The surface this binder covers is a patch of β-strands and adjoining loops on a glyoxalase/fosfomycin resistance/dioxygenase domain-containing protein from Micavibrio aeruginosavorus. Every structure and binding effect described here comes from computational prediction, not experiment.

Target sequence: MGSFYPILVSEKLIDTVNFYEDFFGFVPAIEKDGYVMLKGHDNPDLKIAIFDAKHECVSERVPPVQGLIISLEVADAKAAYDRLYMEGLELYKEYGHDIHGKPHFVVYDPNRVLVNVHEKTLVPDCLPF

Starting sequence of the 63-residue minibinder: GFSPEERALIREAIDIARSVLGLDEDEDEDEFPPGVTVVNFTEDRAALVTATPNGVWIAEDDQ

Co-folded model of the target and the binder:
Amino acid sequence: MGSFYPILVSEKLIDTVNFYEDFFGFVPAIEKDGYVMLKGHDNPDLKIAIFDAKHECVSERVPPVQGLIISLEVADAKAAYDRLYMEGLELYKEYGHDIHGKPHFVVYDPNRVLVNVHEKTLVPDCLPF
Amino acid sequence: GFSPEERALIREAIDIARSVLGLDEDEDEDEFPPGVTVVNFTEDRAALVTATPNGVWIAEDDQ
């Protein structure tokens, strides 16, 4: 096996694929009727699977996704924020700093999943100057 | 109980959820928020932390 990934059941399969592909560097790894597996372009261990809500394997009893936060590291959170803001994406939380004082913002994906976009934790510089 | 590594993953997920949801009130800061699932994608790993009625569950993609 070797990997874990969220599975999203979405009424907006194509919009969801485009969102993660266009803004967060995911690419389709598997495409089937009503199903897409995305992987990180630069890190194929990062995976998101998306089923069309009307896929024959998806029961109507599957509840809508709730309470999900996907957290993504980026090299430059301000640059990412400025780009997404100019593209007109709906923000849950505007650019600011998280509880550790690091830059982050939160955007909705097309399914209203919260996507936290933050800079990676840098190892503190222990060298005195 | 959880291993030291698992506790660190839970702590990180709690911090993400608090930052995202603005949970800065008098709730237990060390408790994972009920009804929340955090999928934490970092440079070299993916981790999932979720709360269910039966407890907190962790899955991690080994590198």

The binder's first strand pairs with the target strand around Ile69 and Ser71, while its helix lies against target Ile69, Val106 and the loop bearing Ile99. All mutations are in the binder. Each design is compared with the reference, the best design so far, initially the starting sequence.

Design 1 introduces Ile14Arg, Ala47Ser and Leu48Ala, and outperforms the start in silico. None of these positions previously held a steady target contact. On the second strand, Ala48 now rests against target Phe4 and Ser47 grazes it, while helix residue Arg14 stays clear. Binder Val39 also reaches Phe4, so the smaller alanine may let the ring settle closer. All three mutations enter the reference.

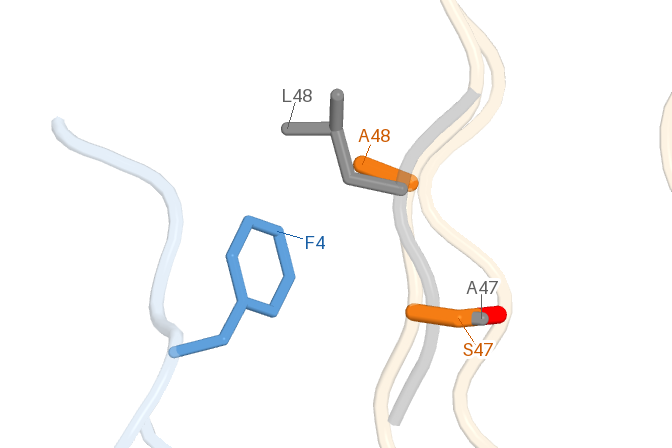
Leu48Ala and Ala47Ser beside target Phe4, with old side chains gray, new ones orange and target residues blue. Here and below, any dashes link polar atoms that lie close in one sampled model; a bond that most other predictions lack is treated as absent in the text.

Design 2, with Asp15Ser, Leu21Met and Arg45Lys, underperforms. In the helix, Ser15 keeps the hydrogen bond to target His100 but loses aspartate's contact with Ile99. Met21 brushes only target Tyr92, where leucine also brushed Ile69 and Leu114. Lys45 remains as peripheral as arginine. Thinner helix contact is a plausible cause.

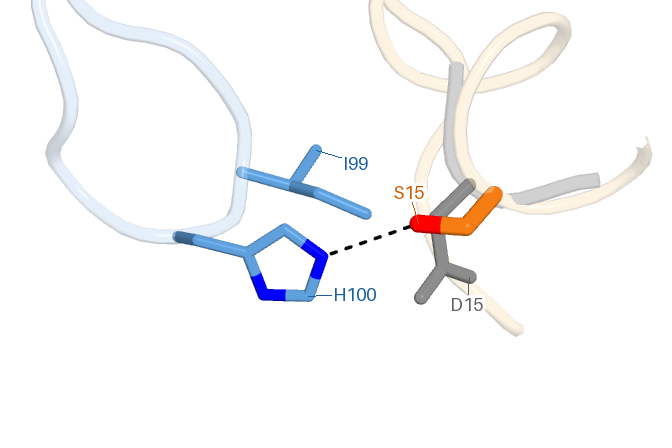
Asp15Ser with target Ile99 and His100.

Ala17Ser, Ser19Tyr and Val36Ala make design 3, which underperforms badly and cannot be placed reliably on the target. In the reference, Ser19 lies against target Asp98 and hydrogen-bonds to Lys93 and the Ile99 backbone, a niche that may be too tight for tyrosine. Ala17 and Val36 only skimmed target Ile69 and its surroundings.

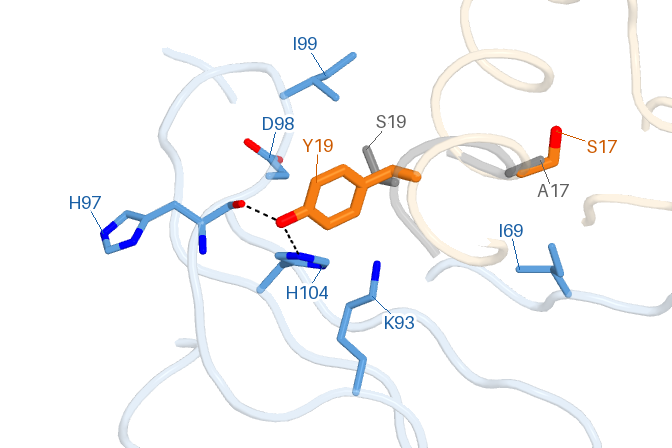
Ser19Tyr and Ala17Ser near target Ile69, Lys93, Asp98 and Ile99.

Design 4 combines Asn40Val, Ser47Ala and Ala48Leu, and underperforms the reference. Val40 grazes target Ser71 as asparagine did. Leu48 does reach target Phe4, but binder residues 39 and 47 lose it. Since two mutations undo part of design 1, this supports keeping Ser47 and Ala48, without separating their effects.

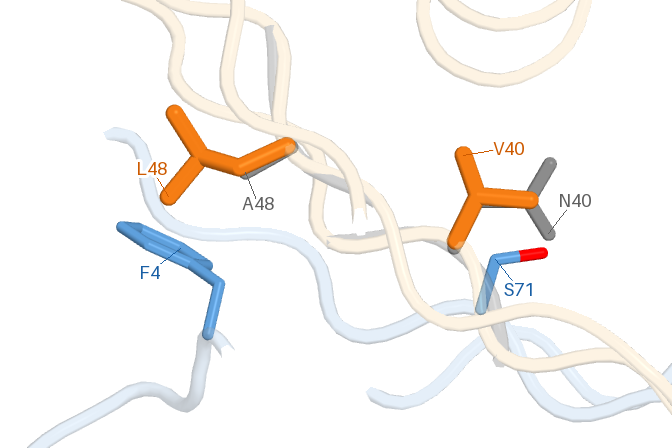
Ala48Leu and Asn40Val with target Phe4 and Ser71.

With Thr37Glu, Ala59Ile and Asp61Pro, design 5 underperforms heavily, and its position is uncertain. Thr37 had paired through its backbone with target Gly67 and Ile69, and glutamate favors strands less than threonine does. Ala59 and Asp61 both met target Phe4, where added bulk or a rigid proline could also interfere.

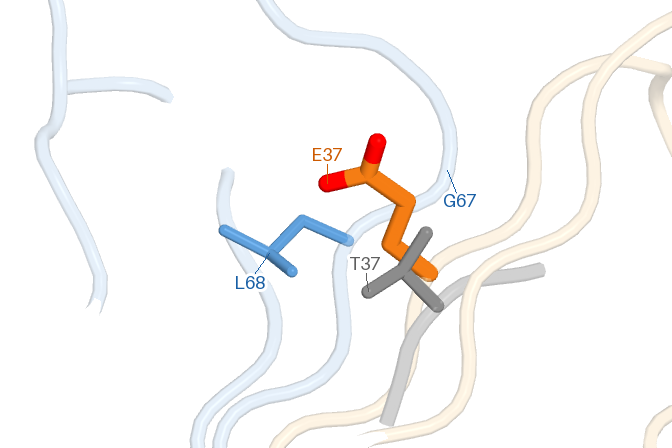
Thr37Glu beside target Gly67 and Leu68.

Design 6 carries Val20Ile, Phe41Trp, Glu43Gly and Ala48Gln. It underperforms severely, yielding no trustworthy complex. Val20 had nestled among target Ile69, Val106, Leu114 and Asn116, and Phe41 among Pro6, Leu46, Ile48, Ile70 and Leu72. Larger residues may overfill these mostly hydrophobic sites. The design also removes Glu43's salt bridge to target Lys120 and enlarges the residue facing Phe4.

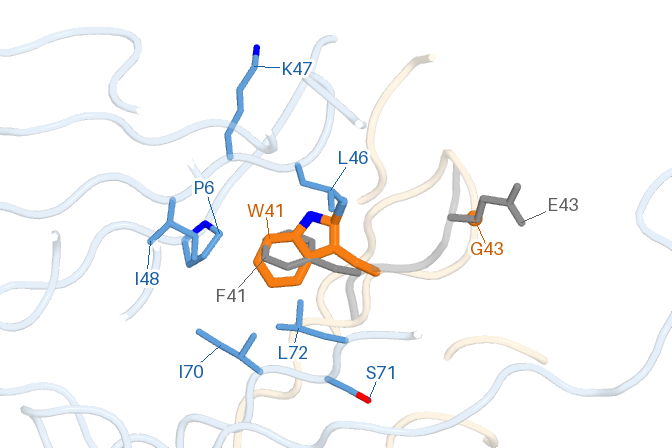
Phe41Trp and Glu43Gly with target Pro6, Leu46, Ile48, Ile70 and Leu72.

Design 7 tries Ser19Gly, Val20Gln, Arg45Gln and Ser47Pro, and underperforms by a wide margin, without a dependable binding arrangement. Glycine lacks Ser19's hydrogen-bonding hydroxyl, glutamine is polar for Val20's hydrophobic site, and proline can disrupt the second strand. Arg45 had only marginal contacts.

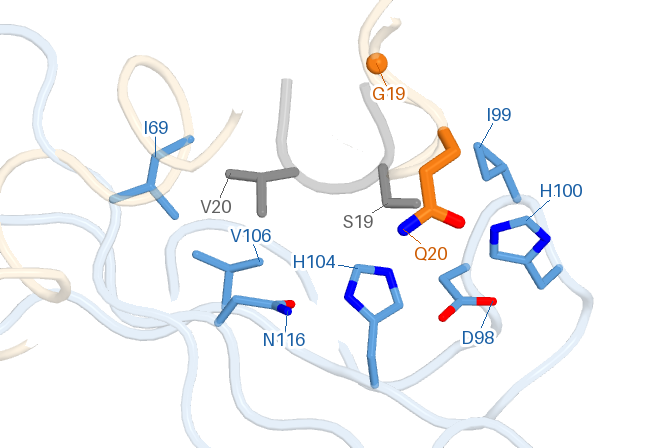
Val20Gln and Ser19Gly laid onto the reference pose, near target Ile69, Asp98, Ile99 and Val106.

Arg18His, Leu21Met, Val39Ala and Glu43His give design 8, which underperforms. Ala39 preserves the strand pairing but loses valine's contacts with target Phe4 and Pro6, and binder Phe41 loses target Ile70. His43 hydrogen-bonds to target Glu73 but gives up the Lys120 salt bridge. His18 grazes target Ile99 and Met21 leans on Ile69, gains that apparently do not compensate.

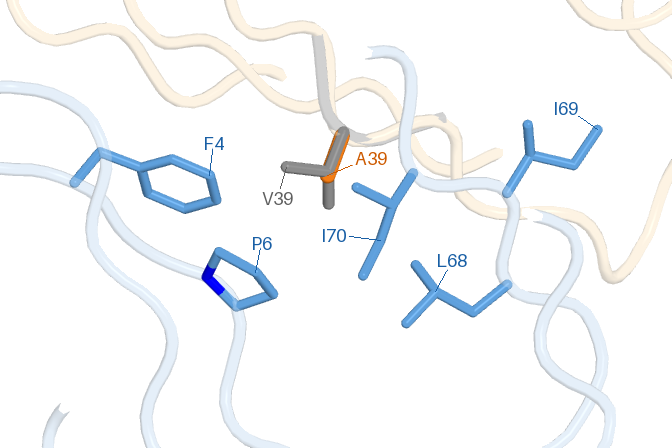
Val39Ala with target Phe4, Pro6 and Ile70.

Design 9, bearing Asn40Glu and Gln63Gly, underperforms. Glu40 sits more firmly on target Ser71 and hydrogen-bonds to His118, but brings negative charge near Glu73, while binder Val39 loses target Ile70. The terminal residue's contacts remain faint. Repulsion may offset the new bond.

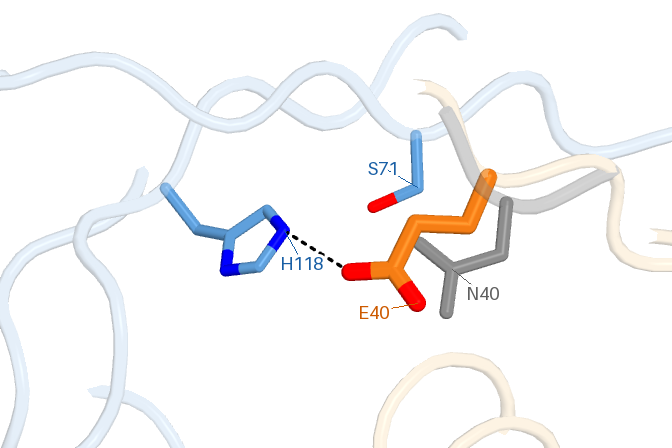
Asn40Glu with target Ser71 and His118.

Design 10 brings Arg18Leu, Gly35Lys, Val36Ile and Asp62Arg, and performs on a par with the reference, which is retained. Ile36 presses closer to target Gly67, Lys35 skims it as glycine did, Leu18 newly grazes Ile99, and Arg62 loosens contact with Met1. These rim positions seem tolerant, though small effects could cancel.

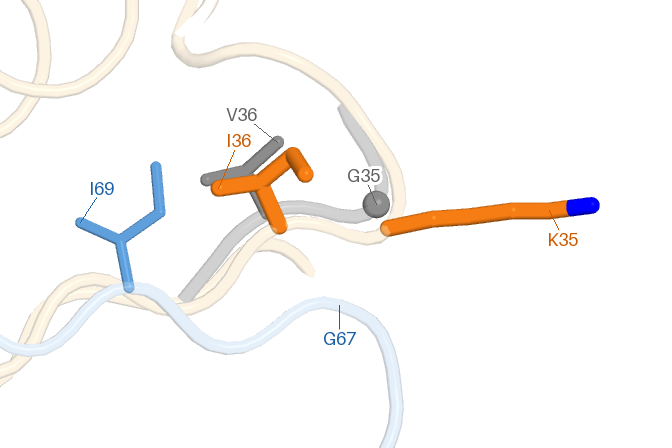
Val36Ile and Gly35Lys beside target Gly67 and Ile69.

For design 11, Ser19Asp, Thr37Glu and Phe41Ile, the result is marked underperformance and an unresolved placement. Aspartate would put like charge beside target Asp98, glutamate again replaces the strand-pairing threonine, and isoleucine may underfill Phe41's pocket. Any of these could be responsible.

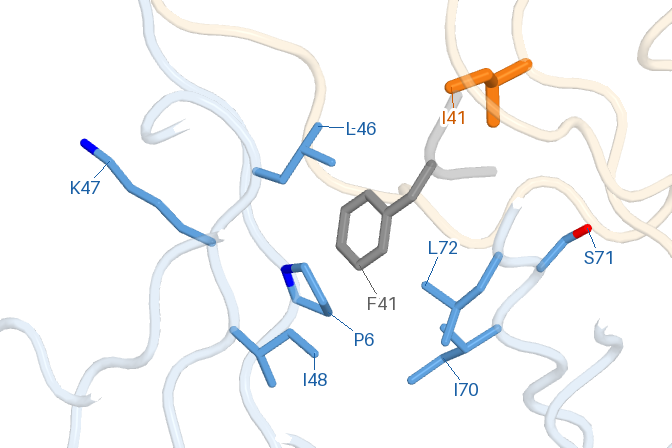
Phe41Ile laid onto the reference pose, among target Pro6, Leu46, Ile48, Ile70 and Leu72.

Design 12 pairs Thr50Ser with Glu60Arg and outperforms in silico. Position 50 has no steady target contact either way, and Arg60, on the third strand, grazes target Phe4 just as glutamate did. The contacts do not explain the gain. Both mutations join the reference.

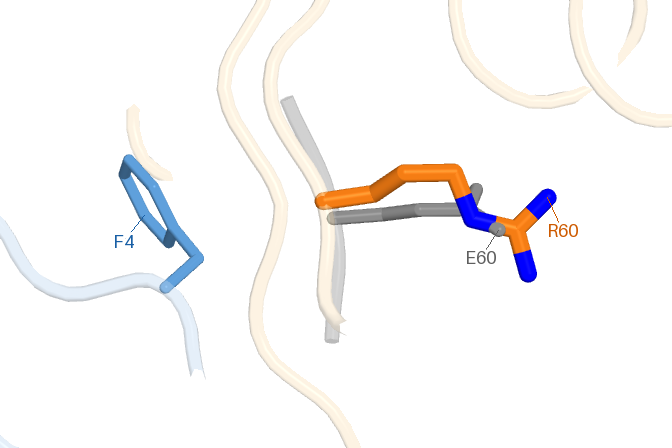
Glu60Arg near target Phe4.

Design 13 makes Val38Tyr, Val39Phe and Arg60Met, and underperforms substantially. Tyr38 adds a hydrogen bond to target Ser71, Phe39 extends to Tyr5, and Met60 still skims Phe4. In the helix, however, Asp15 loses target Ile99 and His100, and Ile16 loses Ser71. The bulky rings may gain local contact by displacing the helix.

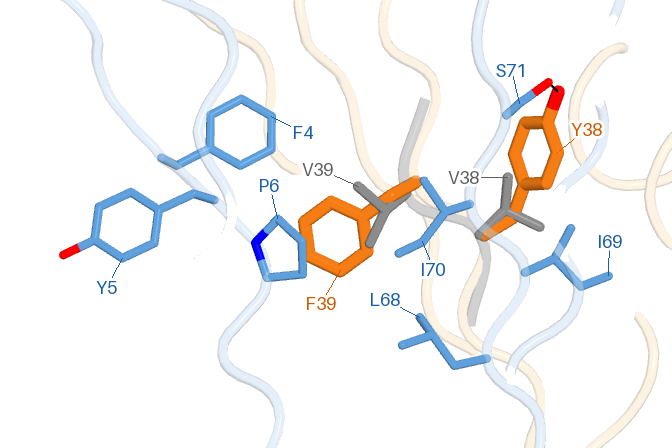
Val39Phe and Val38Tyr with target Phe4, Tyr5, Pro6, Ile69 and Ser71.

With Asp24Pro, Glu31Arg, Thr42Arg and Trp57His, design 14 outperforms the reference. Thr42 merely lay against target Glu73, whereas Arg42 also forms a salt bridge with it. The other three positions make no steady target contact before or after. Charge pairing is the visible explanation, though they may contribute indirectly. All four mutations are carried forward.

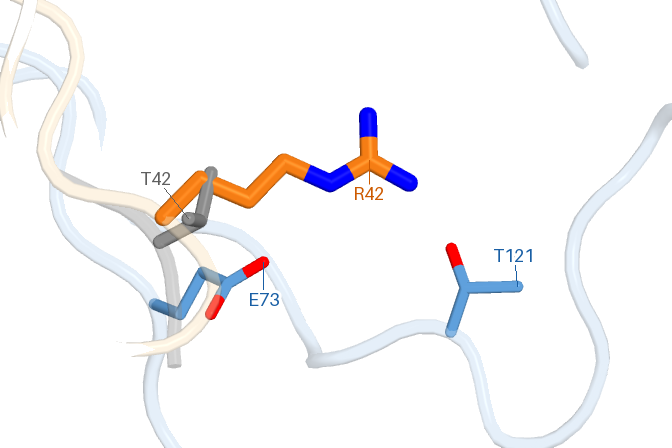
Thr42Arg with target Glu73 and Thr121.

Design 15, with Leu21Met, Phe41Asn and Ala59Gln, underperforms sharply and finds no convincing position on the target. Small, polar asparagine is probably a poor match for Phe41's hydrophobic pocket. Leu21's contact with target Ile69 and Ala59's with Phe4 are also at stake.

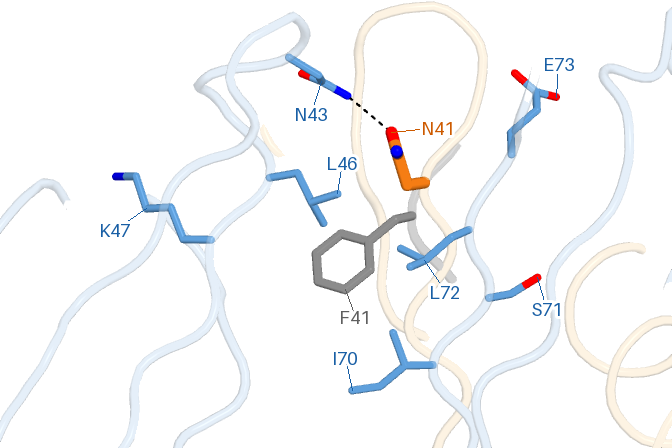
Phe41Asn among target Leu46, Lys47, Ile70 and Leu72.

Arg42Leu, Ser47Glu and Asp62His define design 16, which underperforms greatly. Leu42 cannot form the salt bridge and only brushes target Glu73 and Leu46. His62 loses the backbone pairing that Asp62 made with target Gly2, while Glu47 grazes Phe4 as serine did. This fits a role for Arg42's charge without isolating it.

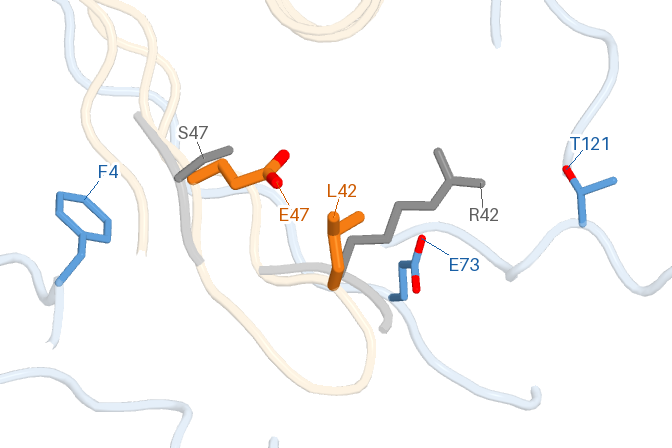
Arg42Leu and Ser47Glu with target Phe4, Glu73 and Thr121.

Design 17 contains Leu21Met and Arg45Leu, and underperforms by a large margin. Met21 trades leucine's contact with target Ile69 for a light touch on Tyr92. Leu45 loses arginine's faint contact with target Leu46, and binder Ala46 loses target Phe4. These modest changes only partly explain so large a drop.

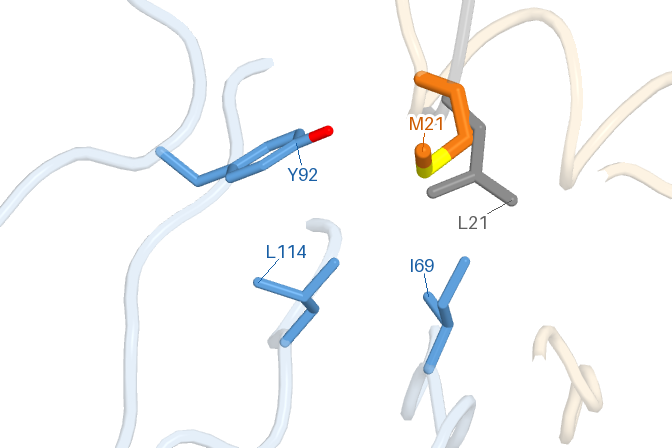
Leu21Met with target Ile69, Tyr92 and Leu114.

The best overall is design 14, which accumulates the mutations of designs 1, 12 and 14. It far outperforms the start in silico, and its interface is confidently predicted.

Its sequence: GFSPEERALIREARDIARSVLGLPEDEDEDRFPPGVTVVNFREDRASAVSATPNGVHIARDDQ

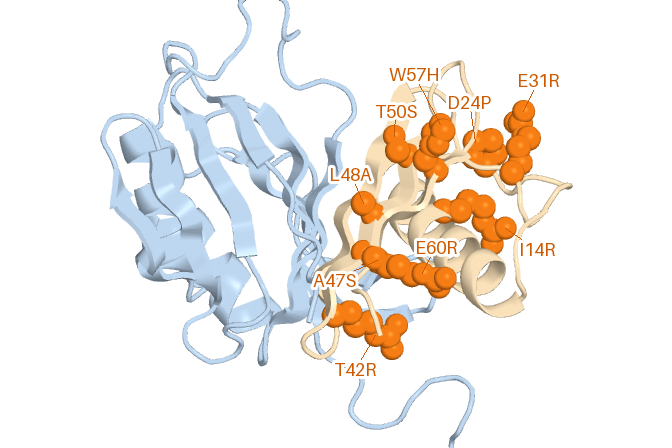
The final complex, with the target pale blue, the binder pale orange and side chains changed from the start as orange spheres.

The predictions favor a binder whose strand pairs with target Gly67, Ile69 and Ser71, using β-branched residues at binder positions 37 to 39. Phenylalanine at 41 suits the pocket around target Ile70 and Leu72, and arginine at 42 complements target Glu73. In the helix, they favor Val20 and Leu21 against target Ile69, with Asp15 and Ser19 hydrogen-bonding to the loop around target Ile99 and His100. Small binder residues, Ser47, Ala48 and Ala59, suit target Phe4.

They disfavor bulky rings at binder positions 19, 38 and 39, added negative charge at 19, 37 or 40, methionine at 21, and the replacements tried at 20 and 41. Because every design changes several residues, these preferences are inferences from combinations.